The target is alkylhydroperoxidase.

Target sequence: MMERISLSNVGDTKFQKLLGHNSDILHSWSTLEDTLYNTGTLSAELKEQVRRTLAYGNECPYCMAKGRPDDVQKAEEIGVAVTFAHTFVHDRKAIDDTMFHVLKQYWTEKEIVELCAYVCFITASQQLGFLFQLQPN

Starting minibinder sequence: MVKVSYKDGKLYIEYKGNKIEYEIDPEEKEARVLANLYDPDEDYSFVLLVYAKRIGEDKWEIKKYPIER

Modelled complex:
Amino acid sequence: MMERISLSNVGDTKFQKLLGHNSDILHSWSTLEDTLYNTGTLSAELKEQVRRTLAYGNECPYCMAKGRPDDVQKAEEIGVAVTFAHTFVHDRKAIDDTMFHVLKQYWTEKEIVELCAYVCFITASQQLGFLFQLQPN
Amino acid sequence: MVKVSYKDGKLYIEYKGNKIEYEIDPEEKEARVLANLYDPDEDYSFVLLVYAKRIGEDKWEIKKYPIER
């Protein structure tokens, strides 16, 4: 299966090469990605489990190649984050004040903003992967 | 579908042969439960979040996420 848009010569990964048709977009996208992965207080493990959860809901073939989220989450807050991401991508209207009350039991408002920004950013990236039919390497 | 109910100090979670009980502290006004459930038809596991809020002496308002699967 082929991607819907040919790869440019700009960027290192397949995803980057698709955005590389506009190098300014690629640069800005990558800068935000680096910030969301490398700063803040949410753990790398939490971010990876959320990313895997979203990939299946957003149906990005390239993104799904990293596998499903773990069957059992090792920490309670990761289970909550995975449940939040699953609800977001499969039934966004179910996100409500009760869900946010639960989130506040685990995180400050600053950390909840970080989680939500990460979820929305990964969703945008994975929906691009879906639109382009980006295939695994 | 996941069925969640409350009776006599316990939450009951039922899903495709999975039957899980959680005892609620009688002094608490709210409870949160994370359950790992297995779908034998799809060979797939997922996390269920249950939130329960006391609204009376032996009455609890229950929400679950995901709502539908």

All structures and changes in binding described here are computational predictions, not measurements.

## Variant 1

N36D/S45P/Y51Q is predicted to bind far more weakly than the starting design, which remains the incumbent, or best design so far. Before substitution, binder Tyr51 lies against the target's helical Thr98, H​is101 and Val102, while binder Ser45 touches target Asp71 and binder Asn36 grazes it. The variant has no reliable placement on the target. Removing an aromatic ring, putting proline in a strand and bringing an acid near Asp71 could each contribute.

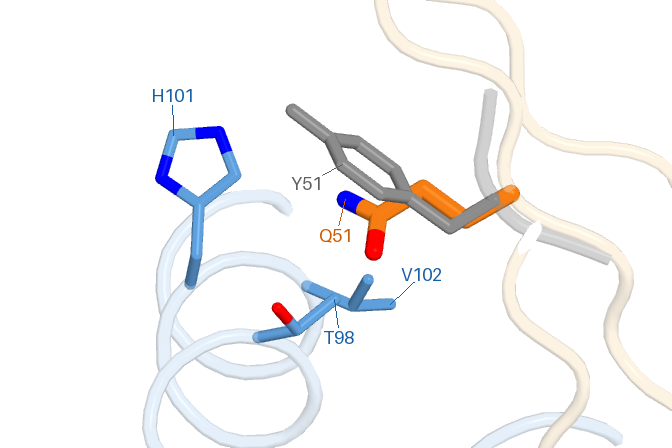
Y51Q is overlaid on the incumbent's pose, with the old side chain gray, the new one orange and target Thr98, His101 and Val102 blue. Each close-up shows one of several predicted models, with close polar atoms joined by dashes; the text goes by what most predictions agree on, which may be fewer bonds.

## Variant 2

For predicted binding, E30S/Y65L/R69P is highly detrimental, and no dependable complex emerges. In the incumbent, binder Glu30 hydrogen-bonds to target His101, and binder Tyr65 to target Asp96 and the Met99 backbone. Serine has less reach than glutamate, and leucine lacks tyrosine's hydroxyl, so these bonds are likely casualties. Binder Arg69 only brushes target His86, although its replacement cannot be assumed harmless.

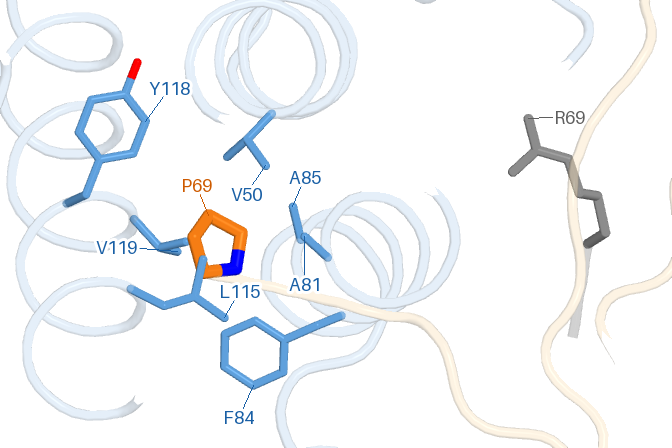
R69P is overlaid on the incumbent's pose, with target residues including Ala81, Phe84 and Ala85.

## Variant 3

Under L34F/Y44R/K63M, interaction with the target is expected to be strongly disfavored. The incumbent's Leu34 rests against target Glu76 and Val80, its Tyr44 against target Arg68, and its Lys63 forms a salt bridge with target Asp96. The new contacts are uncertain, but methionine cannot preserve that bridge, arginine may repel Arg68, and phenylalanine may crowd the helix.

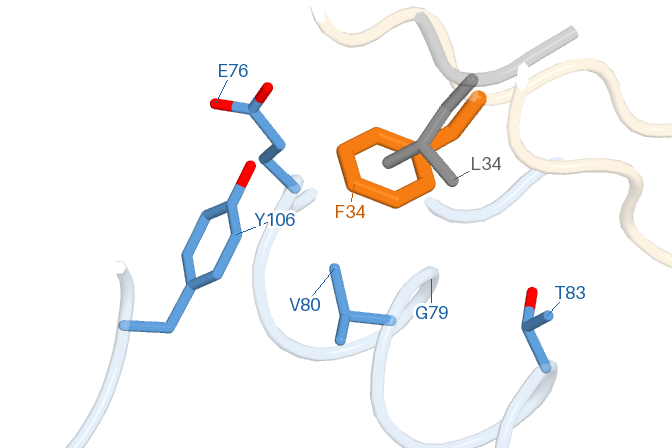
L34F is shown with target Glu76, Gly79, Val80, Thr83 and Tyr106.

## Variant 4

For the binder carrying L34K/S45P/P66S, computed association falls far below the incumbent's, with no trustworthy pose. Lysine brings a charge to the position facing the target's nonpolar Val80, and proline removes a backbone hydrogen-bond donor from a binder strand. Serine may also loosen the loop in which binder Pro66 meets target His86.

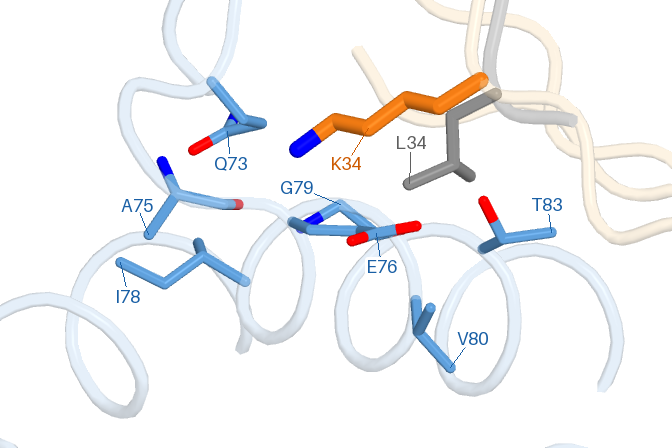
L34K is superimposed on the incumbent's pose, with target residues including Glu76, Gly79 and Val80.

## Variant 5

With R32S/Y44L/Y51Q, modelled engagement of the target wanes sharply, leaving the binder's position unresolved. The incumbent's Arg32 stretches along target Val102, Gln105 and Tyr106, hydrogen-bonding to the last. Shortening it while removing the ring of binder Tyr51 probably uncovers much of this helix. Y44L also alters the side chain that meets target Arg68.

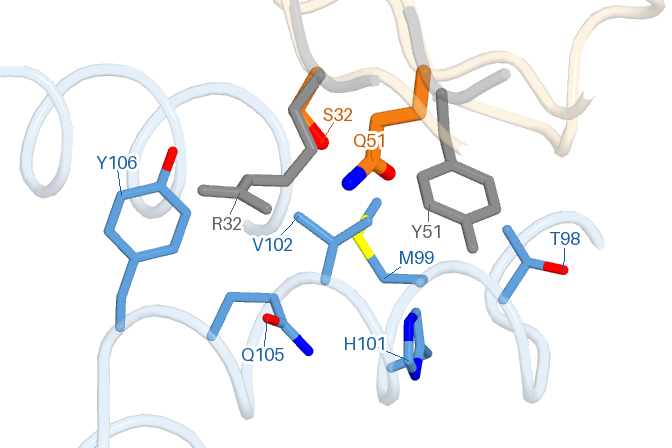
R32S and Y51Q are overlaid on the incumbent's pose, with target residues including Thr98, Val102, Gln105 and Tyr106.

## Variant 6

L49E/Y51I sends predicted affinity steeply down and yields no convincing complex. The incumbent's Leu49 contacts target Thr83 and Val102, a largely nonpolar setting where glutamate would probably shed water without finding a countercharge. Isoleucine keeps binder position 51 hydrophobic but lacks the broad face that tyrosine offers the target helix.

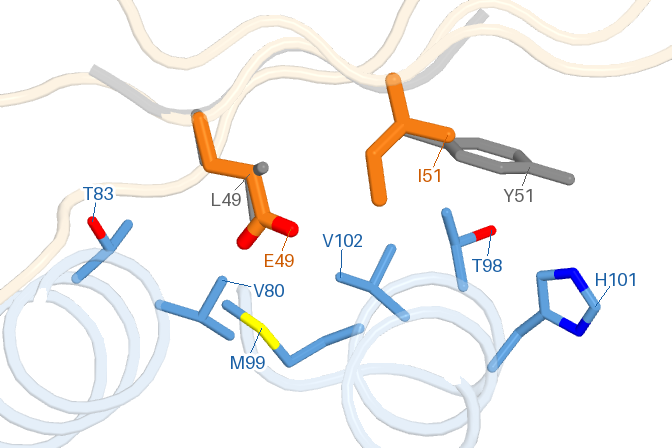
L49E and Y51I are superimposed on the incumbent's pose, with target residues including Thr83, Thr98 and Val102.

## Variant 7

Built from the same incumbent, E30I/L34A/P66I is predicted to be much the weaker binder, and its contacts cannot be assigned. Isoleucine at binder position 30 cannot make the side-chain hydrogen bond to target His101, and alanine probably leaves a gap beside target Val80. P66I preserves nonpolar character near target His86 but gives up proline's backbone restraint.

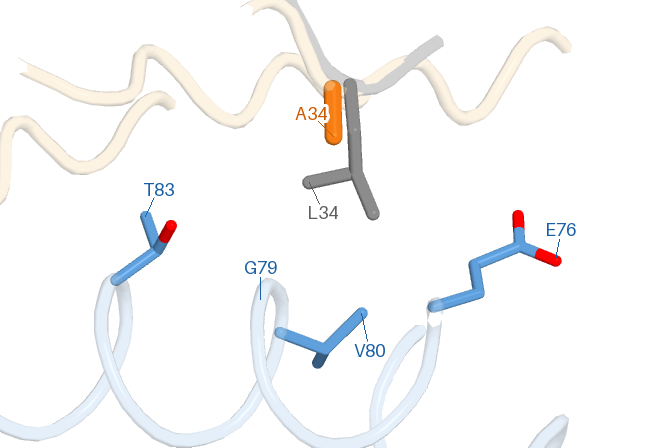
L34A is overlaid on the incumbent's pose, with target Glu76, Gly79, Val80 and Thr83.

## Variant 8

As far as modelled binding goes, L34Y/P66I is severely detrimental. Tyrosine is longer and more rigid than leucine and may fit poorly against target Glu76 and Val80. With no reliable pose, and with the binder's proline beside target His86 also replaced, the loss cannot be assigned to either site.

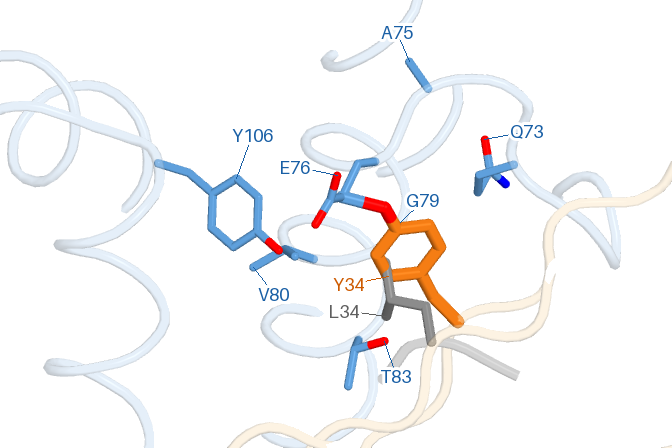
L34Y is shown with target residues including Glu76, Gly79 and Val80.

## Variant 9

Under P66R/I67V, the predicted interaction is heavily disfavored and the docking uncertain. Both substitutions fall in the binder's terminal loop, where Pro66 meets target His86 and Ile67 meets target Ala94. Arginine exchanges a compact ring for a long, charged chain, while valine trims a nonpolar contact. The result suggests that this loop matters even when the strands are unaltered.

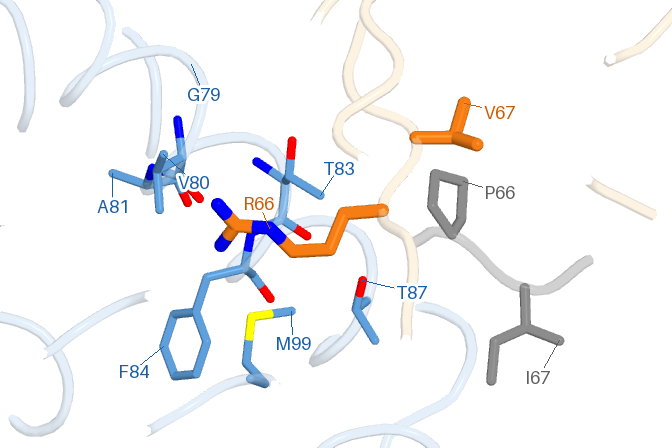
P66R and I67V are overlaid on the incumbent's pose, with target residues including Thr83, Phe84, Thr87 and Met99.

## Variant 10

The binder carrying L34Y/Y44V/P66S is expected to associate far less favorably than the incumbent, and it finds no well-defined position. Tyrosine again replaces the leucine facing target Val80, valine offers target Arg68 less surface, and the binder loop loses its proline. Because variant 8 also changes positions 34 and 66, their effects remain entangled.

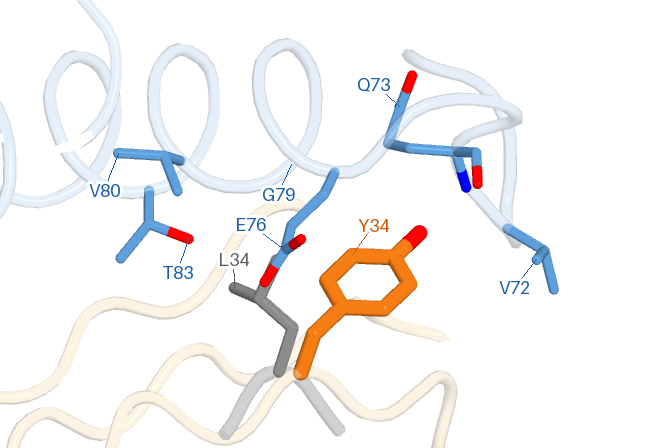
L34Y is superimposed on the incumbent's pose, with target residues including Gln73, Glu76 and Val80.

## Variant 11

With E30T/L34K, computed engagement drops greatly, and no credible arrangement remains. Threonine may be too short to reach target His101. Lysine could in principle pair with target Glu76, but it replaces a leucine that also covers target Val80. A nearby opposite charge does not necessarily repay the loss of nonpolar contact.

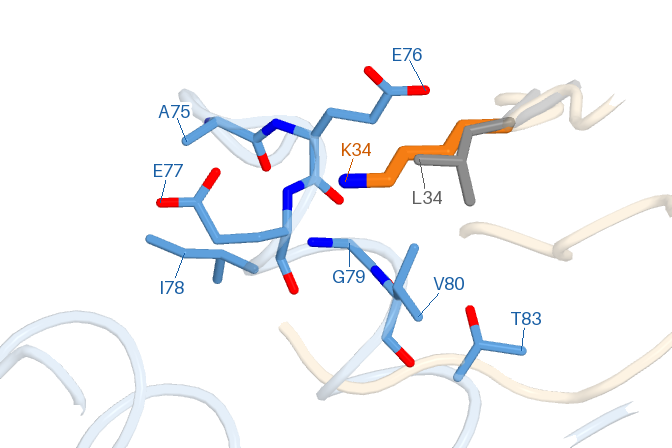
L34K is overlaid on the incumbent's pose, with target residues including Glu76, Glu77 and Val80.

## Variant 12

R32I/V47F/I67S moves predicted affinity up, and this variant becomes the incumbent. Binder Val47 scarcely reaches the target, whereas Phe47 settles against target Gln73 and Gly79; glycine's lack of a side chain plausibly leaves room for the ring. Binder Ile32 keeps contact with target Val102 and Gln105 but gives up Tyr106, hydrogen bond included. Binder Ser67 trades nonpolar contact with target Ala94 for a hydrogen bond to Asp91.

Elsewhere, binder Asn36 gains a hydrogen bond to the target's Asp71 backbone, and binder Leu34 loses touch with target Val80. The improvement belongs to the three substitutions together.

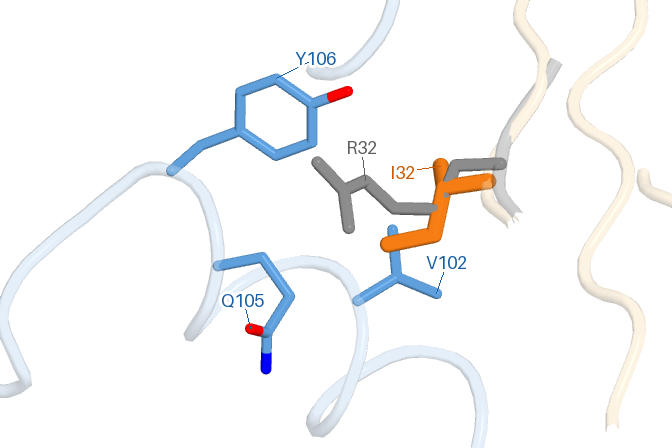
R32I is shown with target Val102, Gln105 and Tyr106.

## Variant 13

F47Y/Y51W, built on variant 12, is predicted to be the stronger binder, and both substitutions are carried forward. Binder Tyr47 retains the ring contacts with target Gln73 and Gly79 and adds a hydrogen bond to the Gln73 backbone, suggesting that the hydroxyl is well placed. Binder Trp51 covers target Thr98 and Val102 but lacks tyrosine's contact with His101.

Binder Leu34 regains target Val80, binder Lys63 adds a hydrogen bond to target Thr98, and binder Tyr65 reaches target Ala94, while binder Leu49 leaves target Thr83. Either ring, or these adjustments, could account for the gain.

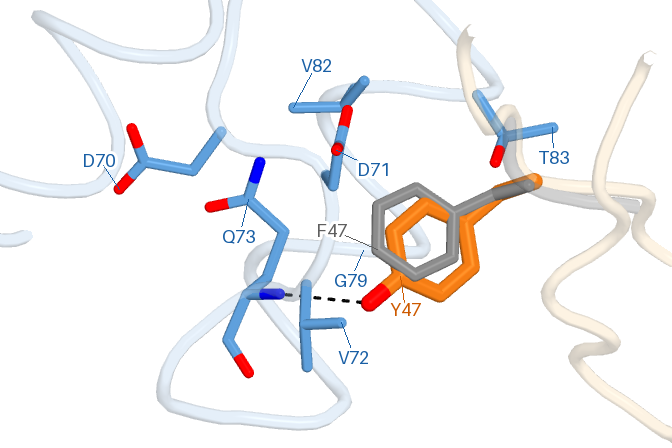
F47Y is shown with target residues including Gln73, Gly79 and Thr83.

## Variant 14

For computed binding, E30T/K63M is highly detrimental relative to the new incumbent, and the binder can no longer be placed reliably. Threonine shortens the side chain that bonds to target His101. Methionine resembles lysine in shape but cannot reproduce its salt bridge to target Asp96 or donate a hydrogen bond to Thr98. At least one of these polar binder residues appears important.

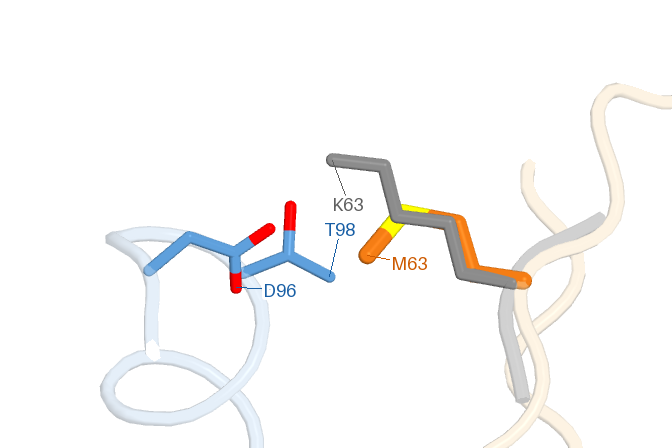
K63M is overlaid on the incumbent's pose, with target Asp96 and Thr98.

## Variant 15

Under N36D/S45D, interaction is predicted to be disfavored. Binder Asp36 loses asparagine's hydrogen bond to the target's Asp71 backbone and merely skims Val72. Binder Asp45 still touches target Asp71, but now sets one negative charge beside another. The hydrogen bond from binder Arg69 to target His86 also disappears. Repulsion and lost bonding together offer a plausible explanation.

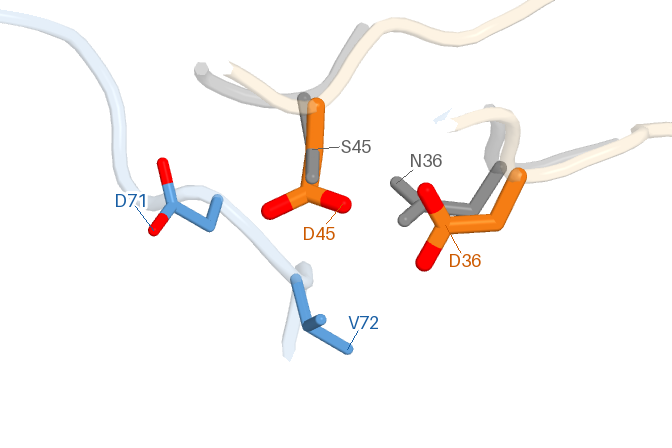
N36D and S45D are shown with target Asp71 and Val72.

## Variant 16

For the binder carrying E30T/Y47F/S67V, modelled association is far poorer than the incumbent's. Binder Thr30 loses target His101 and finds no stable partner. Binder Phe47 keeps its ring contacts but cannot bond to the target's Gln73 backbone, and binder Val67 loses the hydrogen bonding to target Asp91. Binder Tyr65 and Pro66 also part from target Ala94 and Asp91, respectively. Retained ring packing seems unable to offset these combined losses.

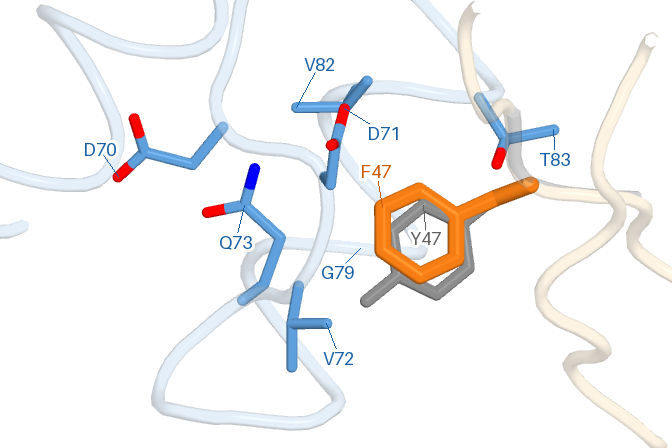
Y47F is shown with target residues including Gln73, Gly79 and Thr83.

## Variant 17

With K63I/P66Y, predicted engagement weakens greatly and the binder shifts. Its Ile63 makes no lasting contact, forfeiting target Asp96 and Thr98. Its Tyr66 leaves the proline's partners, target His86 and Asp91, to lie against Met99 and bond to that residue's backbone.

Binder Leu49 gains target Val80 and Thr83, and binder Trp51 exchanges target Val102 for His101, while binder Glu30 and Tyr65 lose some packing. The new contacts apparently fail to compensate for the lost salt bridge and altered fit.

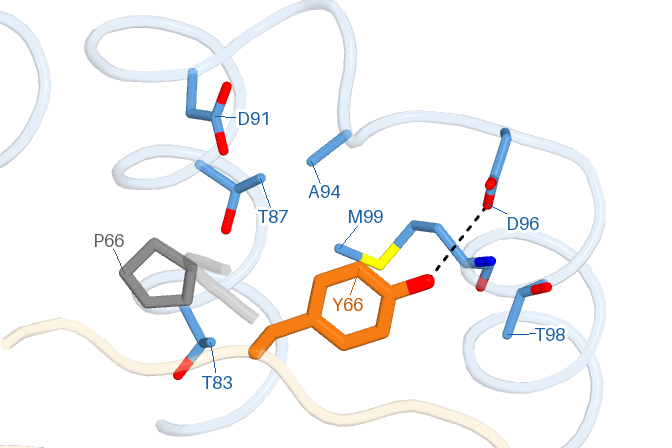
P66Y is shown with target residues including Asp91, Asp96 and Met99.

## Variant 18

Y47T/S67R brings predicted affinity down. Binder Thr47 only grazes the surface that tyrosine covers and loses the bond to the target's Gln73 backbone. Binder Arg67 forms a salt bridge with target Asp91 and touches Ala94, and binder Leu49 gains target Val80 and Thr83, but binder Tyr65 and Pro66 lose some packing. The missing ring may outweigh the new bridge, or arginine itself may disturb the loop.

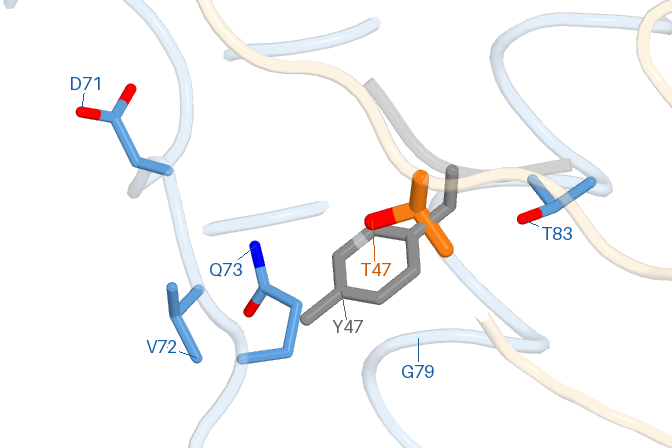
Y47T is shown with target residues including Gln73, Gly79 and Thr83.

## The design and its interface

The best design overall is variant 13, which carries R32I/V47Y/Y51W/I67S relative to the start. It is predicted to bind far better than the starting design, with a confidently modelled interface.

Final sequence: MVKVSYKDGKLYIEYKGNKIEYEIDPEEKEAIVLANLYDPDEDYSFYLLVWAKRIGEDKWEIKKYPSER

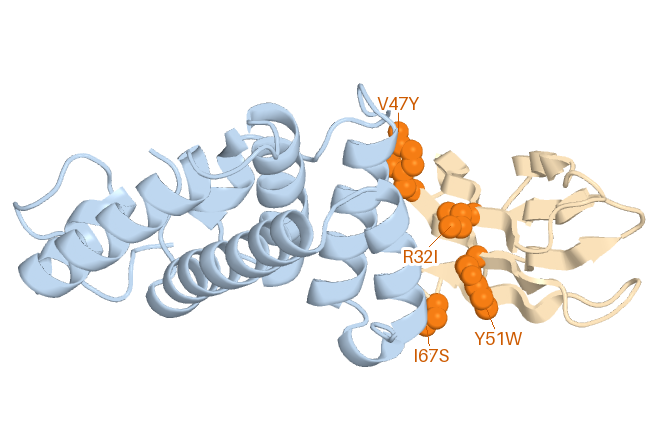
The final complex shows the target in pale blue and the binder in pale orange, with side chains that differ from the start as orange spheres.

The predictions favor binder strands that present nonpolar and aromatic side chains to the target's helices, although every variant combines substitutions and individual preferences remain inferences. Binder Ile32, Leu49 and Trp51 gather around target Val102, and binder Leu34 fits against target Glu76, Gly79 and Val80. Binder position 47 suits a ring that covers target Gly79 and offers a hydroxyl to the Gln73 backbone.

Around this center, the predictions favor matched polar groups: binder Glu30 for target His101, binder Lys63 for target Asp96 and Thr98, and binder Tyr65 for target Asp96 and the Met99 backbone. The binder's neutral Asn36 and Ser45 suit target Asp71, while its compact Pro66 and hydrogen-bonding Ser67 suit the target's His86 and Asp91 region.

They argue against acids beside target Asp71, charges at binder positions 34 and 49, and loss of the rings at 47 and 51. Every variant that replaces binder Glu30, Leu34, Lys63 or Pro66 is predicted to bind far more weakly, so these residues are best retained.